Q: The target is a PilZ domain-containing protein, or one domain of it, and the binder is an antibody Fv.

Target: MSDSRASSRLPVAWRAAIQVAPGRIVPAKVINFSASGIQMQCAVMLREKQAYQMMMEVPSQRDASVRTRVVFTATCVYTILSGSEYRSGMKSSDYPPEHRELLQSWGG

Starting binder: VH: QVQLQQSGAEVMKPGASVKISCKGTGYRVTSLFSEWVKQRPGHGLERIGEIFPGNGFINYNEKFRGKATFTADKSSKTAYMQLSSLTSEDSAVYYCARSSVIQYYKIYWGQGTSVTVSS VL: DVLMTQTPLSLPVSLGDQASISCRSSQSPDNSVNYFDIEWYLQKPGQSPKLLIYKDSNRASGVPDRFSGSGSGTDFTLKISRVEAEDLGVYYCFQDLLFLSTFGGGTKLEIK

The two are predicted to dock like this:
């Protein structure tokens, strides 16, 4: 098997934000999630191999009305135009350890 | 119980700068998301912006870009807002608010800090 | 920019009356997650604001069940089924869209 250790991607619909330049934050949507990264949509084309600060709102599996704001760094792997927005694959090397249990509940 | 304690009232001259603090105490304050709100006398609430202390993720309401500067100290659970180039329009009560790690709504509010700018 | 228009600006009531406060959002961002995240706050005279309702209809801890929130699309409502003296103050709606978040202009609930 090729790199079969990659985490399964989980379809999600999480509200998010990405800091695309100093003082410029763009809304985003996380559309799938795994331990190694995310796929997201936003209006801005990201630069491949560039690292970005991100925030995503991760719901509790026990109570979907409870959401935790997770701030992390992600590197753009690819970005493609999809409809009127860009869909970007992001590699996340280090989710914050204080959110480990929450993210593990979603397969992270 | 969580409490947010803000620094005391300030009387300032036009053109000066002021720095307001907001310290979290009590119940284990684990939220890193601090928001700032302005209220002029006889006016409603106005969002200034928010900060995550751990990584410098900062979002300003465009109206306050260049006016307000946020900083934070995660170890002391203290957020700061500096207002620069003060004018009479900056005379207001300033609130900080925070969410818990689990919920991001403005659950905890500071008592407010009055800033008066007079010539 | 998202504008939150509140009506009425002032709402005089008698104790025991039902009160209804409306809030309208000017838009939702294209990339927003598809949920209506309206919060309602009460600021009593001389006090800091206090959270009443989050995520459109959920009451915050300690908020009496006479408070209810509802709405969809761009139109949201806070209802108080039986106004008590402790309910006096200014009510604000807030739409949390991370960057375009703003407060409504406020509605003063006053007796009479």
């Amino acid at each position: 098997m090729s790199d079969s250790r990659a985490s399964s991607r989980l379809p999600v619909a999480w509200r998010a934000a990405i800091q695309v330049a100093p003082g410029r934050i763009v809304p985003a949507k996380v559309i799938n999630f795994s331990a190694s990264g995310i796929q997201m949509q936003c209006a801005v084309m990201l630069r491949e191999k560039q690292a970005y600060q991100m925030m995503m709102e991760v719901p509790s599996q026990r109570d979907a009305s409870v959401r935790t704001r997770v701030v992390f760094t992600a590197t753009c792997v690819y970005t493609i135009l999809s409809g009127s927005e860009y869909r970007s694959g992001m590699k996340s090397s280090d989710y914050p350890p204080e959110h480990r249990e929450l993210l593990q509940s979603w397969g992270g | 119980q969580v409490q947010l304690q803000q620094s005391g009232a300030e009387v300032m001259k036009p053109g000066a700068s002021v720095k307001i603090s907001c310290k979290g105490t009590g119940y284990r304050v684990t939220s890193l998301f601090s928001e700032w709100v302005k209220q002029r006398p006889g006016h409603g609430l106005e969002r200034i912006g928010e900060i995550f202390p751990g990584n410098g993720f900062i979002n300003y309401n465009e109206k306050f870009r260049g006016k307000a500067t946020f900083t934070a100290d995660k170890s002391s659970k203290t957020a700061y807002m500096q207002l620069s180039s003060l004018t009479s329009e900056d005379s207001a009560v300033y609130y900080c608010a925070r969410s818990s790690v689990i919920q991001y709504y403005k659950i905890y509010w500071g008592q407010g800090t009055s800033v008066t700018v007079s010539s | 920019d998202v504008l939150m228009t509140q009506t009425p600006l002032s709402l005089p009531v008698s104790l025991g009356d039902q009160a209804s406060i409306s809030c309208r959002s000017s838009q939702s961002p294209d990339n927003s997650v598809n949920y209506f995240d309206i919060e309602w706050y009460l600021q009593k005279p001389g006090q800091s604001p206090k959270l009443l309702i989050y995520k459109d209809s959920n009451r915050a801890s300690g908020v009496p069940d006479r408070f209810s929130g509802s709405g969809s699309g761009t139109d949201f409502t806070l209802k108080i089924s039986r106004v008590e003296a402790e309910d006096l103050g200014v009510y604000y709606c807030f739409q949390d869209l991370l960057f375009l978040s703003t407060f409504g202009g406020g509605t003063k609930l006053e007796i009479k």

What is the site like?

A: It is mostly a face of strands, with a hydrophobic patch at Ile25, Met55 and Val71 beside the charged Arg15, Glu57, Arg67 and Arg69. Binder residues carry H: for heavy or L: for light, numbered sequentially along each chain; target residues have no prefix. Every structure and outcome here comes from computation, not measurement.

Q: The starting binder is the first incumbent, or best design so far. Would swapping H:phenylalanine 52 to tryptophan, H:isoleucine 102 to valine and L:aspartate 37 to glutamate improve it?

A: Probably not; it looks unchanged. H:Trp52 keeps Arg69 and Val71 but leaves Met55, and the shorter H:Val102 only grazes Val66. L:Glu37 keeps the salt bridge to Arg67 while losing the one to Arg15.

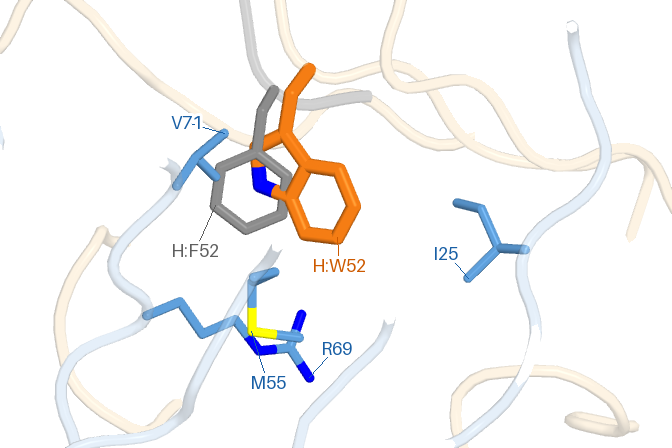
H:phenylalanine 52 to tryptophan near Met55, Arg69 and Val71, with the old side chain gray, the new orange and the target blue. Here and below, any dashes link polar atoms that lie close in one sampled model; the text goes by what most predictions agree on, which may be fewer bonds.

Q: Does L:aspartate 30 to threonine retain, exceed or fall short of the incumbent's binding?

A: It is predicted to retain it. This CDR-L1 position goes from no stable contact to brushing Glu85. Nearby hydrogen bonds to Lys29 and Glu85 appear, without evident benefit.

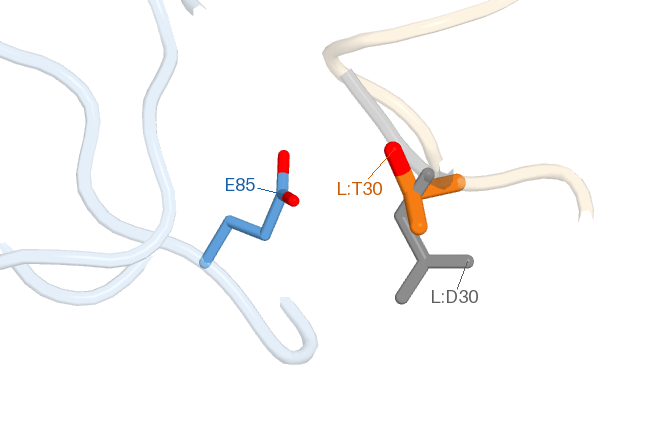
L:aspartate 30 to threonine beside Glu85.

Q: Is the H:phenylalanine 57 to alanine variant stronger or weaker?

A: Weaker, in the prediction. The CDR-H2 ring lies across Ala17, Ile25, Gln53, Met54, Met55 and Val71, whereas alanine hardly reaches Gln53 and Val71. A methyl group presumably leaves the hydrophobic patch uncovered.

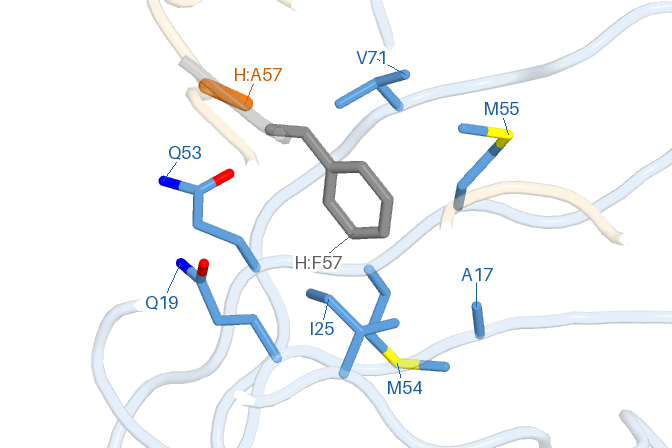
H:phenylalanine 57 to alanine among Ile25, Gln53, Met55 and Val71.

Q: Would L:asparagine 31 to aspartate help?

A: Probably not; it looks unchanged. Neither residue holds a contact from this CDR-L1 position, so the added charge apparently lacks a partner.

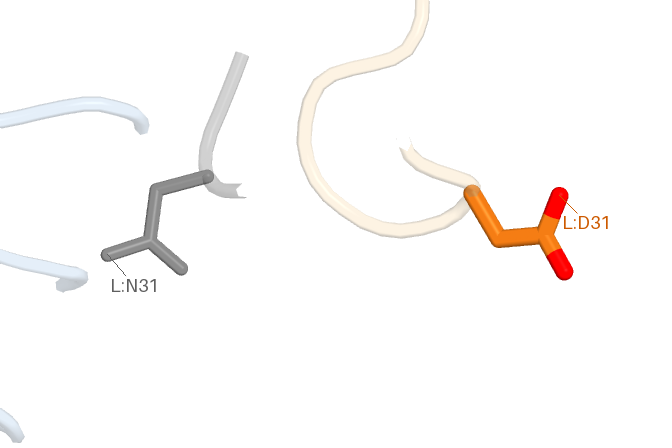
L:asparagine 31 to aspartate, old binder overlaid on the new pose, with no target residue near enough to show.

Q: The next trial swaps H:asparagine 55 to leucine, H:tyrosine 104 to phenylalanine, L:asparagine 31 to aspartate and L:tyrosine 35 to asparagine. Does it match, beat or trail the incumbent?

A: It is expected to match it. In CDR-H3, H:Phe104 loses the hydrogen bond to Arg67 but still rests against Glu57, Arg67 and Arg69, suggesting the ring matters more than the hydroxyl. H:Leu55 stays on Val71, L:Asp31 remains free, and L:Asn35 gives up Arg15, Glu57 and Arg67.

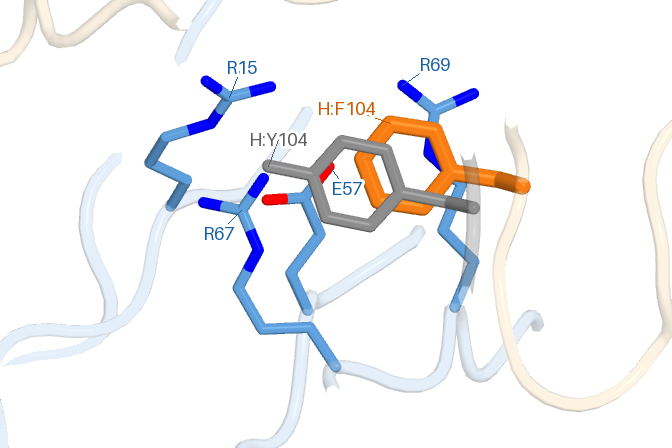
H:tyrosine 104 to phenylalanine beside Glu57, Arg67 and Arg69.

Q: Stronger or weaker with H:asparagine 55 to glycine, H:phenylalanine 57 to leucine and L:tyrosine 35 to lysine?

A: Neither; predicted binding is equivalent. H:Gly55 and L:Lys35 lose their contacts, but H:Leu57 still covers Ile25, Met55 and Val71. A sizeable aliphatic group may substitute for the ring here.

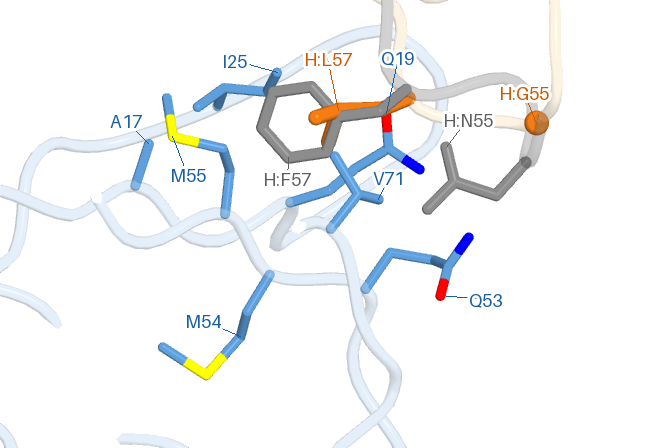
H:phenylalanine 57 to leucine and H:asparagine 55 to glycine near Ile25, Met55 and Val71.

Q: Would H:valine 101 to serine make the binder better?

A: Probably, yes, and it becomes the incumbent. Valine's backbone hydrogen-bonds to Thr68; serine instead pairs backbone to backbone with Arg69 and hydrogen-bonds to His99. A smaller, polar residue may let CDR-H3 settle against the strand.

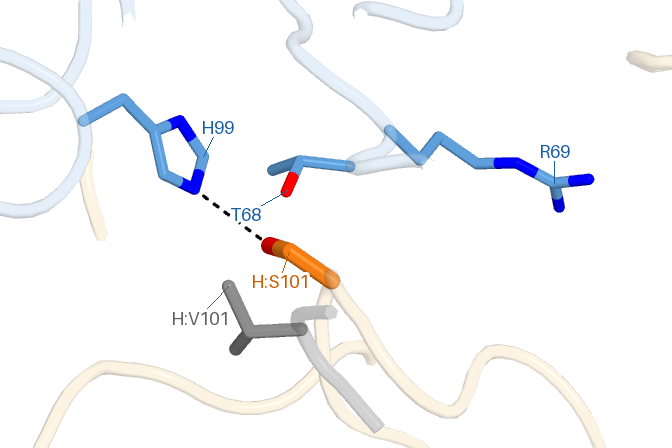
H:valine 101 to serine near Thr68, Arg69 and His99.

Q: Do H:threonine 30 to phenylalanine, H:phenylalanine 52 to methionine and H:asparagine 59 to valine retain, exceed or fall short of that binding?

A: They are predicted to fall short. H:Phe30 loses a faint touch on Glu98, H:Met52 keeps Val71 but trades Pro96 for Arg69, and position 59 still skims Ile25. H:Phe33 also leaves Val71. No single swap can be blamed.

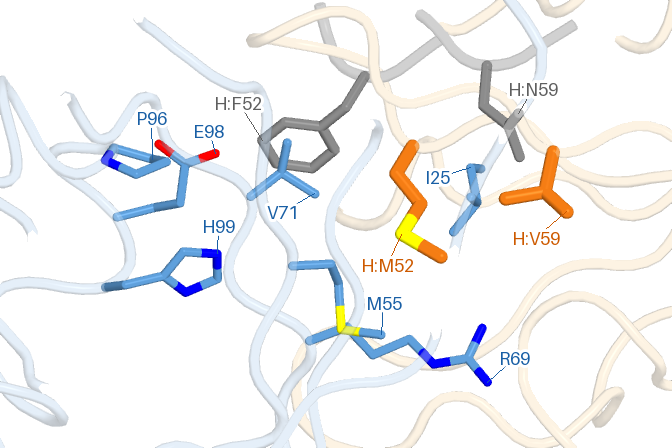
H:phenylalanine 52 to methionine and H:asparagine 59 to valine near Ile25, Arg69, Val71 and Pro96.

Q: Which describes H:serine 31 to threonine, stronger or weaker?

A: Weaker, as modelled. In CDR-H1, serine only grazes Glu98 while threonine hydrogen-bonds to it, so the contacts do not explain the loss.

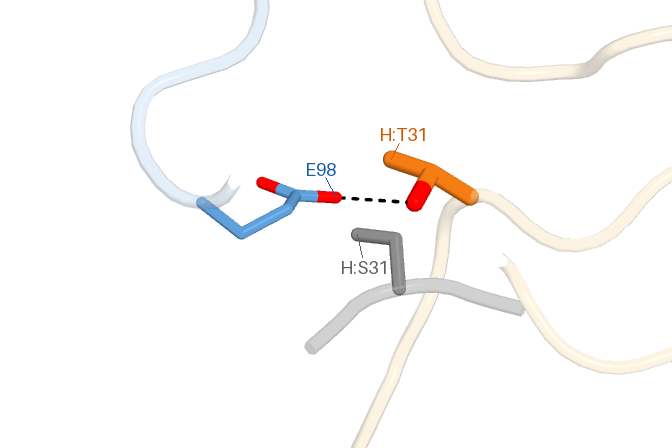
H:serine 31 to threonine beside Glu98.

Q: Would H:serine 101 to alanine, L:tyrosine 35 to asparagine and L:leucine 98 to proline improve things?

A: Probably not; binding looks unchanged. H:Ala101 returns to the Thr68 bond, L:Asn35 keeps only Arg15, and L:Pro98 in CDR-L3 shrinks leucine's broad footprint to Arg15 and Met55. Gains elsewhere, including H:Ile102 against Val66, may compensate.

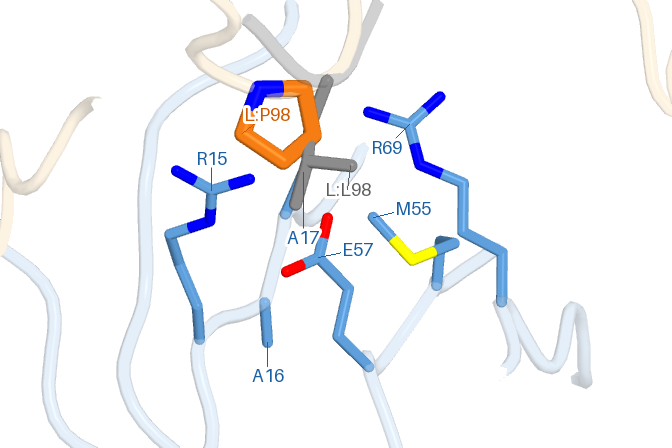
L:leucine 98 to proline near Arg15, Ala17, Met55 and Arg69.

Q: Do H:phenylalanine 33 to lysine, H:tyrosine 104 to asparagine and L:leucine 98 to proline match, beat or trail the incumbent?

A: They are expected to trail it. H:Lys33 replaces a ring lying on Arg69 and Val71 with a positive charge near Arg69. H:Asn104 keeps Arg69 but loses the Arg67 bond. L:Pro98 behaves as in the previous trial, which points toward the heavy-chain swaps.

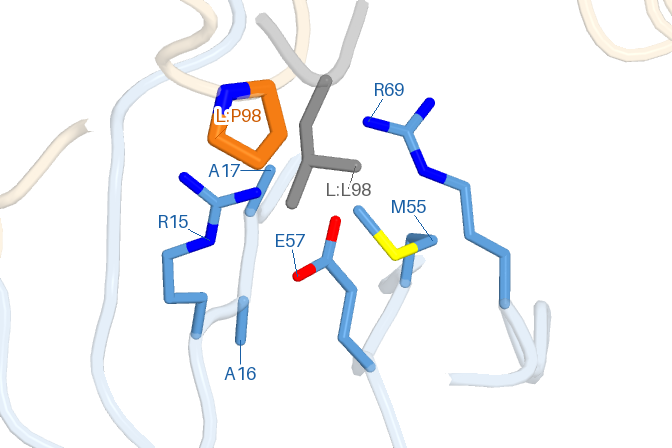
L:leucine 98 to proline among Arg15, Met55, Glu57 and Arg69.

Q: Is H:tyrosine 104 to aspartate stronger or weaker?

A: Far weaker, by prediction. Tyrosine bonds to Arg67 and leans on Arg69; aspartate holds neither, despite its complementary charge. These arginines seem to favor a broad ring that a short carboxylate cannot replace.

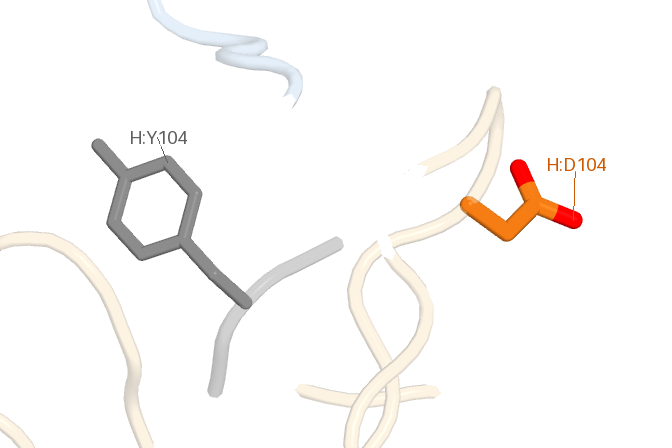
H:tyrosine 104 to aspartate, old binder overlaid on the new pose, with no target residue near enough to show.

Q: Would H:serine 101 to aspartate be an improvement?

A: Probably not; it looks worse. The bonds to Arg69 and His99 vanish, leaving glancing contact with Thr68 and His99. A charged group may be hard to accommodate so close to the strand.

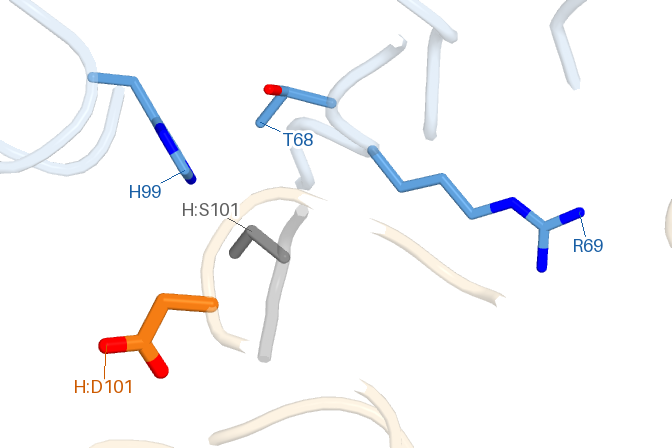
H:serine 101 to aspartate near Thr68, Arg69 and His99.

Q: Take H:asparagine 55 to arginine, H:tyrosine 104 to phenylalanine, L:asparagine 31 to aspartate and L:phenylalanine 99 to proline. Is binding retained, exceeded or reduced?

A: Exceeded, in the prediction, making this the incumbent. H:Arg55 keeps asparagine's bond to the Asp94 backbone, adds a salt bridge with Asp94, and lies along Val71 and Pro96. L:Pro99 shifts from Ala17, Ile25 and Met55 to Ile25, Val26 and Pro27. H:Phe104 trades its hydrogen bond for wider packing, and L:Asp31 stays free. The salt bridge plausibly helps, but no swap is isolated.

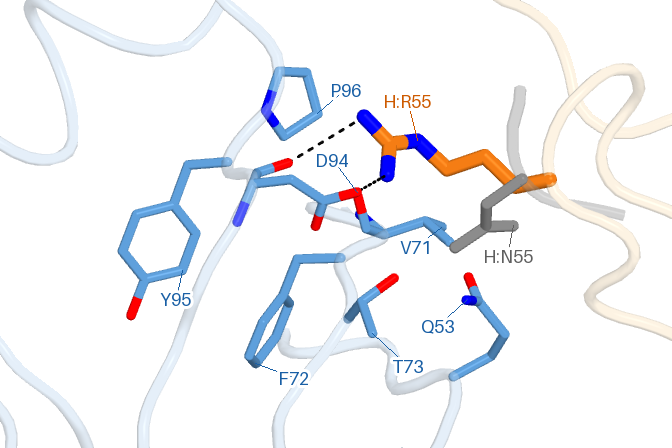
H:asparagine 55 to arginine near Val71, Asp94 and Pro96, old binder overlaid on the new pose.

Q: Stronger or weaker with H:phenylalanine 57 to valine, H:isoleucine 102 to tyrosine, H:phenylalanine 104 to arginine and L:valine 33 to tryptophan?

A: Predicted to be far weaker. H:Val57 loses Ile25, Met54 and Val71, and H:Arg104 replaces ring packing with a like charge near Arg69. H:Tyr102 reaches Glu98 and His99, while L:Trp33 exchanges Arg15 for Ala13. Earlier single swaps make positions 57 and 104 the likeliest causes.

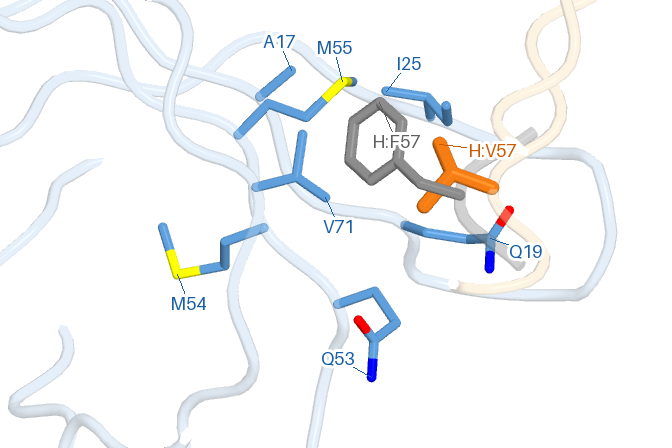
H:phenylalanine 57 to valine among Ile25, Gln53, Met55 and Val71.

Q: Would H:serine 31 to threonine, L:aspartate 96 to asparagine and L:leucine 98 to isoleucine help?

A: Probably not; it looks unchanged. H:Thr31 again bonds to Glu98, and L:Ile98 adds Met55 to its Arg69 contact. L:Asn96 keeps the backbone bond to Arg15 but loses the Arg69 salt bridge, which may therefore be dispensable.

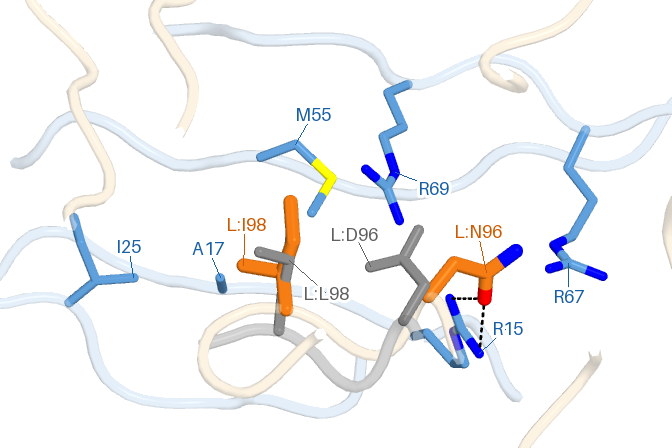
L:leucine 98 to isoleucine and L:aspartate 96 to asparagine near Arg15, Met55 and Arg69.

Q: Do H:glycine 56 to glutamate, L:leucine 97 to isoleucine and L:proline 99 to alanine match, beat or trail the incumbent?

A: They are expected to match it. H:Glu56 preserves the bond to Gln19, which uses the backbone and so needs no particular side chain. L:Ile97 skims Arg15 as leucine does, and L:Ala99 keeps Ile25 and Val26 but loses Pro27.

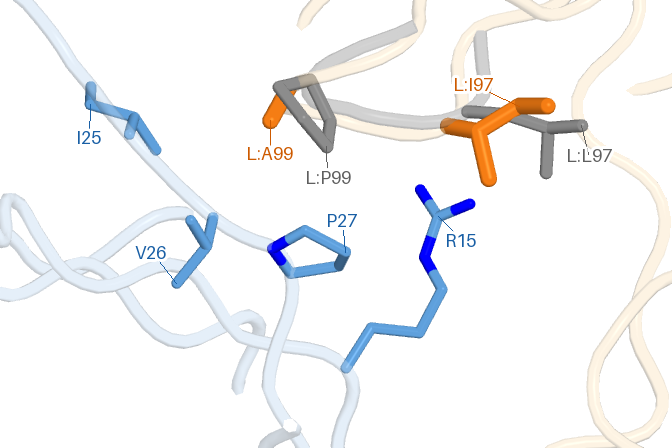
L:proline 99 to alanine and L:leucine 97 to isoleucine near Arg15, Ile25, Val26 and Pro27.

Q: Stronger or weaker with H:asparagine 59 to aspartate, L:tyrosine 35 to arginine and L:aspartate 96 to serine?

A: Far stronger, as predicted, and it becomes the incumbent. H:Asp59 stays on Ile25, and L:Arg35 trades packing against Arg15 and Arg67 for a backbone bond to Arg15. L:Ser96 gives up the Arg69 salt bridge but hydrogen-bonds to both Arg15 and Arg69. Elsewhere, H:Glu50 now pairs with Arg69, H:Glu62 with Arg24, and H:Ile102 with the Thr68 backbone. This rearranged polar network may explain the gain, which belongs to the swaps as a group.

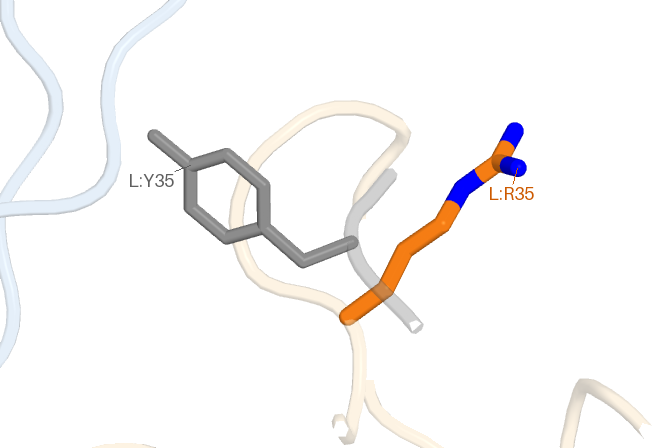
L:tyrosine 35 to arginine, old binder overlaid on the new pose, with no target residue near enough to show.

Q: Which design is best overall?

A: That last one, with a confidently modelled interface and far better predicted binding than the start. It carries H:Arg55, H:Asp59, H:Ser101, H:Phe104, L:Asp31, L:Arg35, L:Ser96 and L:Pro99.

Final binder: VH: QVQLQQSGAEVMKPGASVKISCKGTGYRVTSLFSEWVKQRPGHGLERIGEIFPGRGFIDYNEKFRGKATFTADKSSKTAYMQLSSLTSEDSAVYYCARSSSIQFYKIYWGQGTSVTVSS VL: DVLMTQTPLSLPVSLGDQASISCRSSQSPDDSVNRFDIEWYLQKPGQSPKLLIYKDSNRASGVPDRFSGSGSGTDFTLKISRVEAEDLGVYYCFQSLLPLSTFGGGTKLEIK

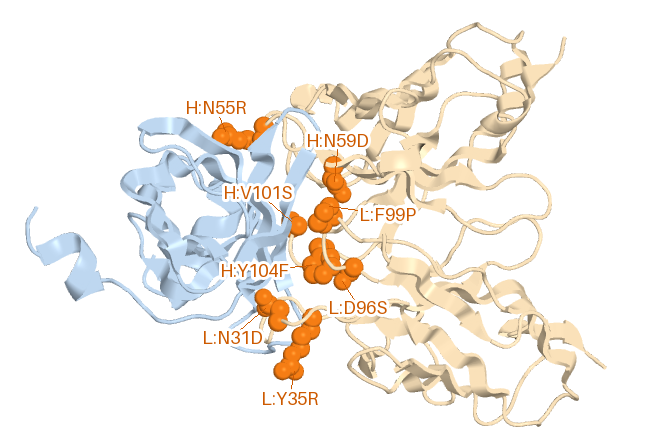
The final complex, target pale blue and binder pale orange, with side chains that differ from the start as orange spheres.

Q: What does this target want from a binder?

A: The predictions favor a large hydrophobic residue at H:57 over Ile25, Met55 and Val71, with H:Phe33 and H:Phe52 alongside. They favor an aromatic ring at H:104 against Arg67 and Arg69, and a small, uncharged residue at H:101, preferably serine.

Around these, the best model pairs H:Glu50 with Arg69, L:Asp37 with Arg15 and Arg67, H:Arg55 with Asp94, H:Glu62 with Arg24 and L:Asp31 with Lys29, while L:Ser96 hydrogen-bonds to Arg15 and Arg69. None of these pairings is shown to help by itself.

The predictions disfavor small side chains at H:57, aspartate at H:101 or H:104 and, less certainly, positive charge facing Arg69 from H:33 or H:104.